# Substitutions in a minibinder against a long-chain-fatty-acid–CoA ligase

The target is a long-chain-fatty-acid–CoA ligase from Chromadorea, possibly a single domain of it.

Target sequence: MWLPNGALRIIDRKKHFFKLAQGDFVSPEQVENVYVQHPLVNQIFVDGLRTETYLVAIAVVSLQHIHQLLSQKQMNYTAEEDILGSAAVRNLVIEELRRFGTSKGLNSLEQIKNIALVTEEFTAENGLLTPTLKIRRHQMKRLYEKTIARLYTEGALC

Starting binder, the first baseline: SIREEVQQFLRDMLESGRRLIRERAERGYRRRVARMIREYVRDNREEIDEELYREAERVVRRLLQ

In silico complex, binder last:
């Protein structure tokens, strides 16, 4: 699955815009730039497939803000529970991001319908960012391929 | 080839843009699609025939109206 450095340079020259199954185009960078402003989100990668009608995301989240949100909703979790994997928690994050994105002018096509919540950051050192700290979209898709497939297999949470 | 892929992708974007114009899509979304087209053309200009470039400019103008 590893690509040579030369091939990565060529891929990085091209913008990646998604054409969804219904024929609409979406800019993942524009959606990411909105959502990264939310306190819950430290970093976010938005993805779409030509065979799908909606977007999914991998979000590096703030555990502090996640716990604050859960407390506000009176949702109690033990230390042993996989809070970030919980469909209920992931749906709360989606609803929060949807409300935020709508307030910033994103339309329904630009909303995320399923999400994976992680705490491991994207870095240049782990190969997920360029030296200028831009997301390497091909590397992200390769690393998270199974996760993205699972998000689409589950279907939209909201 | 890269050139063929770039030009086909741009044609697809323009077809989508023309549909948004016909359907009177929301102004905000039309402006974002126009930005996508302009950025794609800017980043790939050398791969794009002059005729297709001019077509893209016409679609962008209509989207921004």

Every structure and binding outcome here is a computed prediction, with no measurement behind it.

## Variant 1: L20F/E46P

The predicted outcome of L20F/E46P is a loss of binding. In the baseline, binder Leu20 only grazes target Asp24, while Glu46 forms a salt bridge with target Arg13. The variant cannot be placed reliably on the target. Proline removes the charge and may disturb helix 2, but the added bulk at position 20 could also contribute.

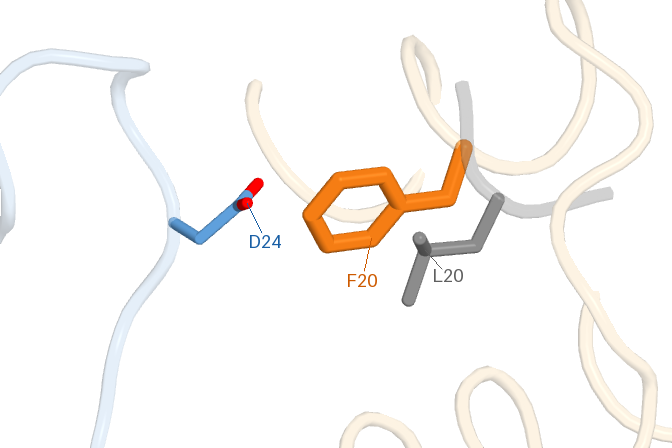
L20F beside target Asp24, with the old side chain gray, the new one orange and target residues blue. Each close-up shows one of several predicted models, with close polar atoms joined by dashes; the description keeps to bonds found in a majority of the models.

## Variant 2: F9L

F9L is predicted to be unfavorable. Phe9, in binder helix 1, rests against target Phe17 and Phe25. With leucine, no convincing complex emerges. The smaller side chain may cover these rings less well in this setting.

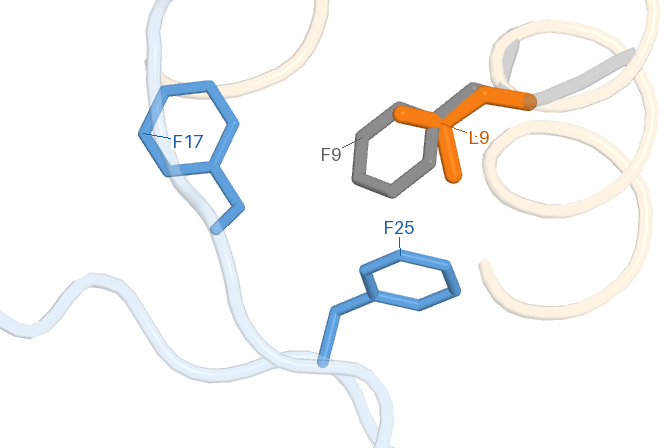
F9L with target Phe17 and Phe25, the variant overlaid on the baseline pose.

## Variant 3: D12P

The expected effect of D12P on affinity is detrimental. Binder Asp12 lies against target Phe25, and the proline variant has no dependable binding pose. Proline lacks a backbone NH for helical hydrogen bonding, so it probably distorts helix 1.

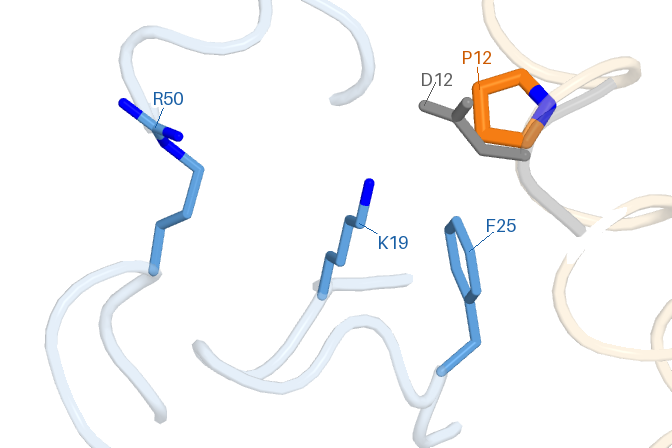
D12P near target Lys19, Phe25 and Arg50.

## Variant 4: M13L

M13L results in a predicted loss of binding. Binder Met13 contacts target Phe17 and Phe25, and with leucine the docking becomes uncertain. Leucine is also hydrophobic, but it is branched and less flexible, and may fit poorly among these particular neighbors.

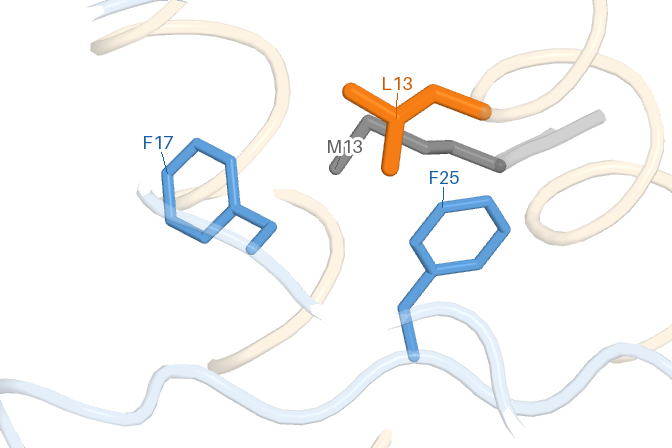
M13L beside target Phe17 and Phe25.

## Variant 5: S16Y/E39D/E47Y

S16Y/E39D/E47Y is computed to be favorable and becomes the baseline. Binder Ser16 hydrogen-bonds to the backbone of target Gly23 and touches Phe25. Tyr16 instead hydrogen-bonds to Asp24 and packs against both Asp24 and Phe25, its ring and hydroxyl suiting this partly polar, partly aromatic strand.

Binder Asp39 only brushes target Lys15 and Phe17, and Tyr47 makes no lasting contact. Elsewhere, binder Asp12 gains a salt bridge to target Lys19, and binder Arg32 adds contacts with Gln30 and Leu106. Tyr16 is a plausible source of the gain, but its contribution is not isolated.

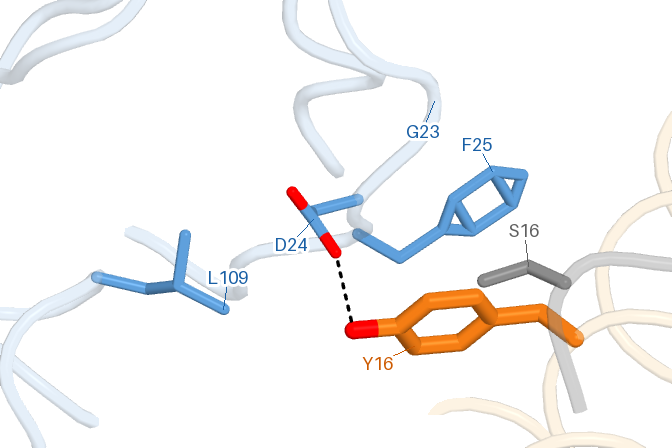
S16Y with target Gly23, Asp24, Phe25 and Leu109.

## Variant 6: Y29Q

No real effect on affinity is expected from Y29Q, and the baseline stays. Tyr29, in binder helix 2, hydrogen-bonds to the backbone of target Phe25 and lies against loop residues Asn107, Leu109 and Glu110. Gln29 just reaches Asn107, and binder Tyr16 also loses its hydrogen bond to Asp24. The contacts do not explain why these losses cost so little.

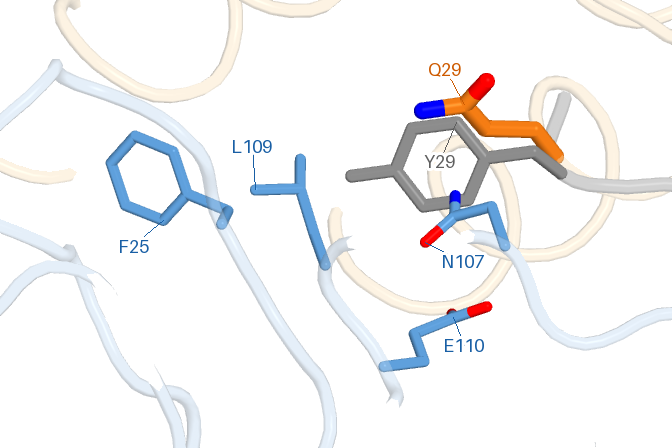
Y29Q with target Phe25, Asn107, Leu109 and Glu110.

## Variant 7: D39A/N44A

The modelled outcome of D39A/N44A is a loss of binding. Both positions are peripheral: Ala39 keeps a faint contact with target Phe17 but loses Lys15, and position 44 trades a glancing contact with target Arg13 for one with Ile10. Binder Glu5 and Asp43 even gain salt bridges, to Lys14 and Arg13 respectively, so the contacts offer no clear explanation.

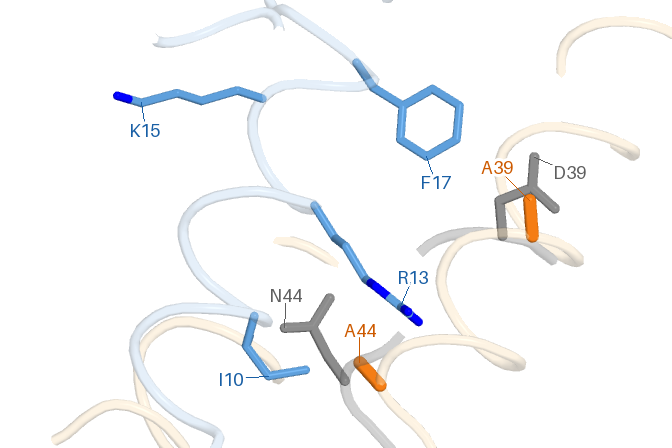
D39A/N44A near target Ile10, Arg13, Lys15 and Phe17.

## Variant 8: Y16F/R32H/E46P

Y16F/R32H/E46P is predicted to be strongly unfavorable, and no reliable complex forms. Binder Arg32 makes a salt bridge with target Glu110, backbone hydrogen bonds involving Gln30 and Gly105, and a packing contact with Leu106. Histidine, shorter and mostly neutral, is unlikely to reproduce this network. Phe16 also lacks the hydroxyl for bonding to target Asp24, and Pro46 may strain the helix, although Glu46 has no stable contact to lose. Any of the three could contribute.

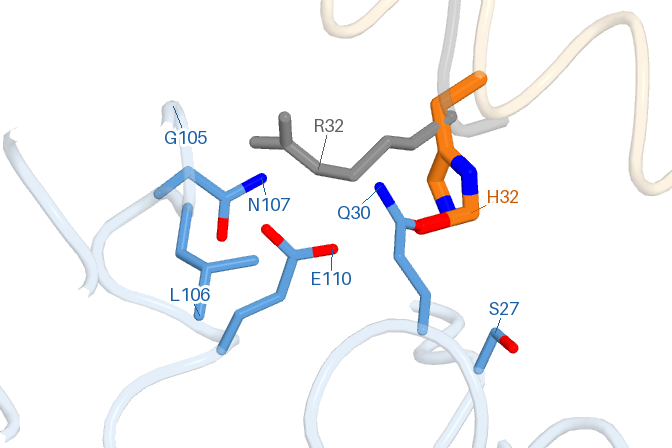
R32H among target Gln30, Gly105, Leu106 and Glu110.

## Variant 9: M13L/Y29Q

The expected effect of M13L/Y29Q is strongly detrimental, with no trustworthy pose. The pair alters binder packing on target Phe17 and Phe25 while removing the tyrosine that bonds to the Phe25 backbone. Since Y29Q alone is tolerated, the interface may absorb one disturbance but not both.

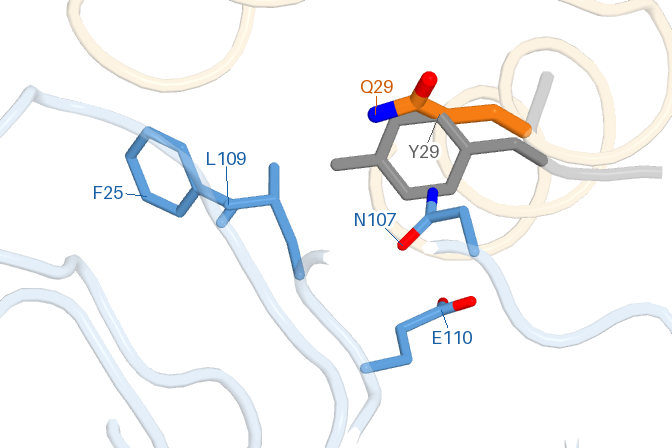
Y29Q beside target Phe25, Asn107, Leu109 and Glu110.

## Variant 10: D12E/M13L

The predicted outcome of D12E/M13L is no real change in binding, so neither substitution is kept. Binder Glu12 preserves the salt bridge with target Lys19 but loses the packing on Phe25. Leu13 touches Phe25 and no longer Phe17. Leucine can therefore be accommodated at position 13, apparently depending on its surroundings.

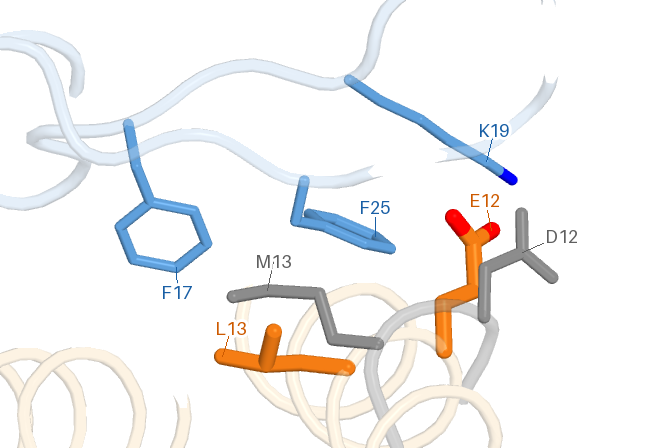
D12E/M13L with target Phe17, Lys19 and Phe25.

## Variant 11: R32Q/Y40E

R32Q/Y40E is modelled as strongly unfavorable, leaving the binder's placement unresolved. Gln32 cannot make the salt bridge to target Glu110, and Glu40 puts a charge where binder Tyr40 packs on target Phe17. Both changes look costly, though their effects cannot be separated.

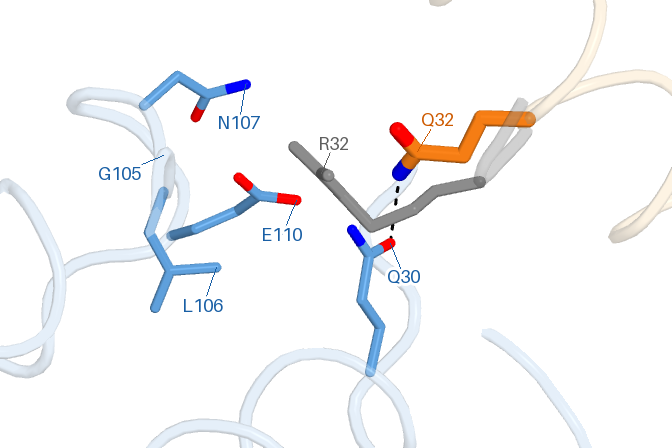
R32Q near target Gln30, Gly105, Leu106 and Glu110.

## Variant 12: R19N/Y29H/D39Y

The computed effect of R19N/Y29H/D39Y on affinity is detrimental. Binder Asn19 loses the arginine's salt bridge to target Asp24, and His29 retains only a light touch on Asn107. Binder Arg32 also loses its Gln30 hydrogen bond and Leu106 packing. Tyr39 packs on target Lys15 and Phe17, apparently without compensating. Because position 29 tolerates glutamine, the lost salt bridge is a reasonable suspect.

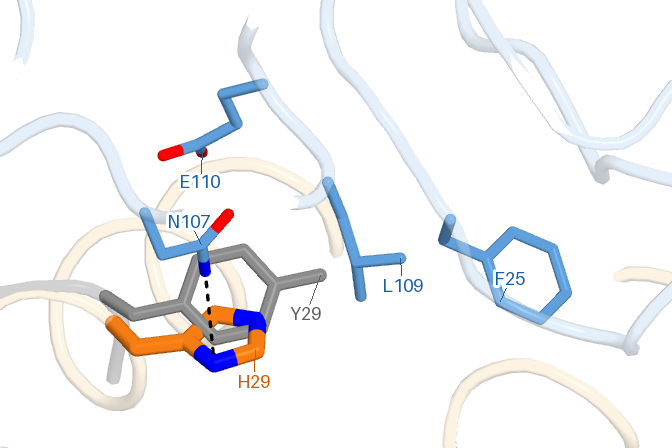
Y29H with target Phe25, Asn107, Leu109 and Glu110.

## Variant 13: E57A

E57A yields a predicted gain in binding and joins the baseline. Position 57 sits in binder helix 3 and makes no sustained target contact as either residue. Binder Asp39 now packs on target Phe17. The effect is presumably indirect, perhaps because alanine favors a helix, but the contacts do not establish a cause.

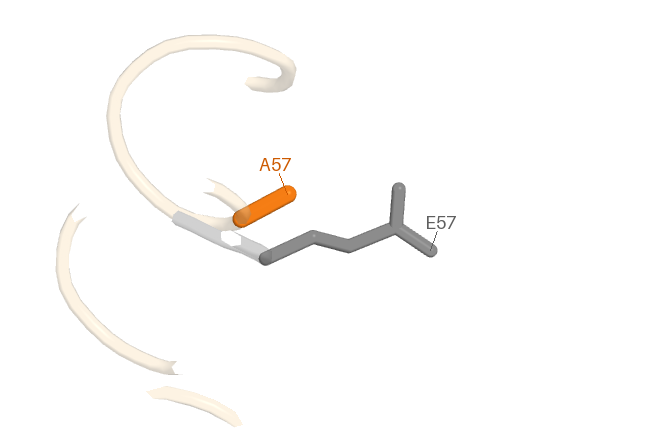
E57A, with no target residue close enough to be drawn.

## Variant 14: F9L/M13L

F9L/M13L is predicted to be strongly favorable and becomes the baseline. In the preceding baseline, binder Phe9 and Met13 pack only on target Phe25. Now Leu9 packs on Lys15 and Phe17, while Leu13 spans Phe17 and Phe25. Binder Tyr40 gains contact with Lys15, and Asn44 packs on target Lys14 and hydrogen-bonds to its backbone. Binder Asp12 gives up Lys19 and Phe25, and Asp39 gives up Lys15.

Each substitution alone weakens predicted binding in the starting design. One helical turn apart, the two leucines may fit better as a pair, although the substitutions accepted since then could also matter.

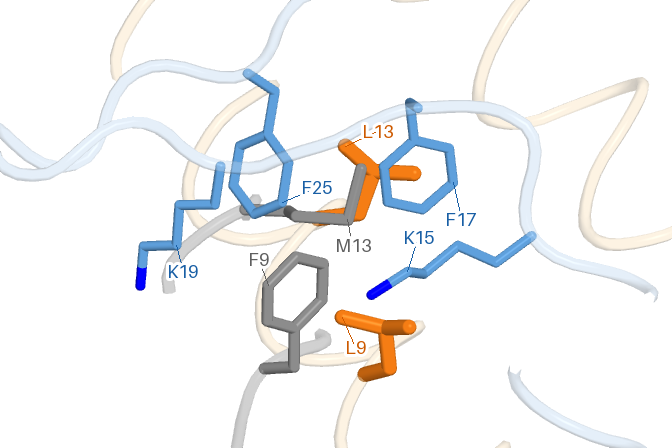
F9L/M13L with target Lys15, Phe17, Lys19 and Phe25.

## Variant 15: E5R/M36F

The expected effect of E5R/M36F is strongly detrimental, and no credible pose is found. Binder Glu5 forms a salt bridge with target Arg9, which an arginine would likely repel. Binder Met36 nestles against target Phe17, Phe25, Val26 and Ser27, where a rigid ring may not fit. Either change could be responsible.

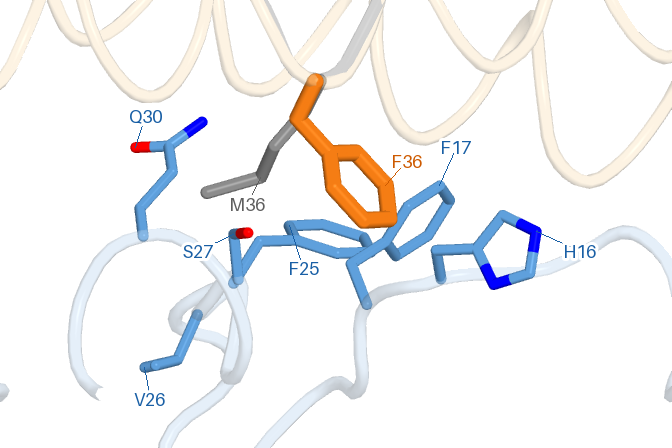
M36F near target Phe17, Phe25, Val26 and Ser27, the variant overlaid on the baseline pose.

## Variant 16: D43Q

The predicted outcome of D43Q is a loss of binding, so the baseline stands. Binder Asp43 only skims target Lys14 and His16, whereas Gln43 hydrogen-bonds to His16. Losing a negative charge beside this basic stretch may outweigh the new bond.

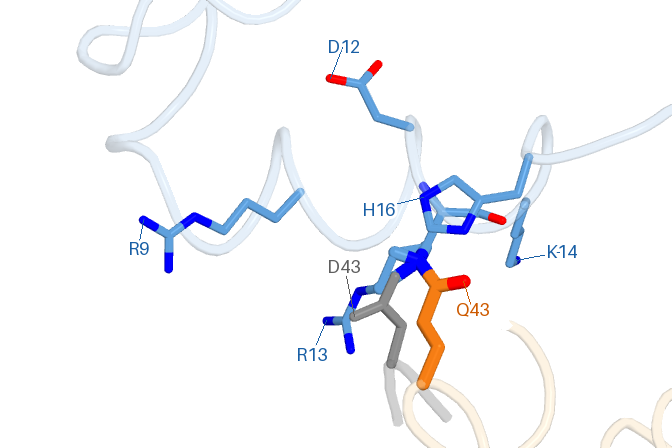
D43Q near target Arg9, Arg13, Lys14 and His16.

## What the target wants from a binder

The best design is variant 14, which carries F9L/M13L/S16Y/E39D/E47Y/E57A. It has a confidently modelled interface and is predicted to bind far better than the start.

Final binder: SIREEVQQLLRDLLEYGRRLIRERAERGYRRRVARMIRDYVRDNREYIDEELYREAARVVRRLLQ

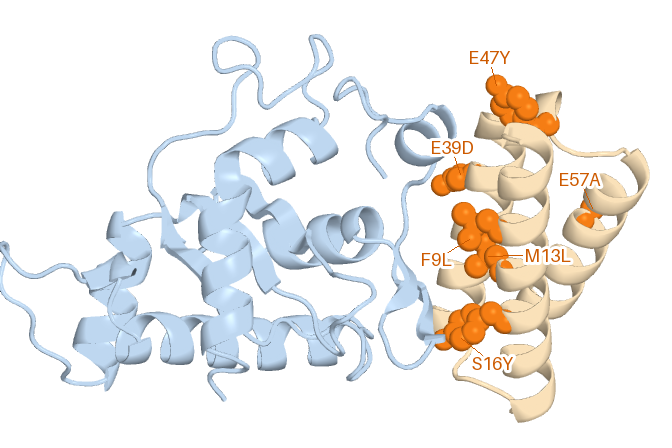
The final complex, with the target pale blue, the binder pale orange and side chains that differ from the start as orange spheres.

The predictions favor hydrophobic packing around target Phe17 and Phe25, supplied by binder Leu9 and Leu13 as a pair, flexible Met36 and aromatic Tyr40.

Around that core, they favor complementary polar groups. Binder Tyr16 and Arg19 engage target Asp24, and Arg32 reaches Glu110 and the nearby backbone. Binder Glu5 and Glu46 pair with target Arg9 and Lys14 respectively, while Asn44 bonds to the Lys14 backbone and position 43 prefers aspartate to glutamine. Binder Tyr29 makes several contacts but can give way to glutamine in at least one setting. Away from the interface, Ala57 is favored.

The predictions argue against prolines in the binder's helices, replacing Arg32, and removing or reversing charges that complement the target, although much of this evidence comes from combined substitutions. They also show that an added contact need not help, and that a substitution disfavored in one setting can be part of a large gain in another.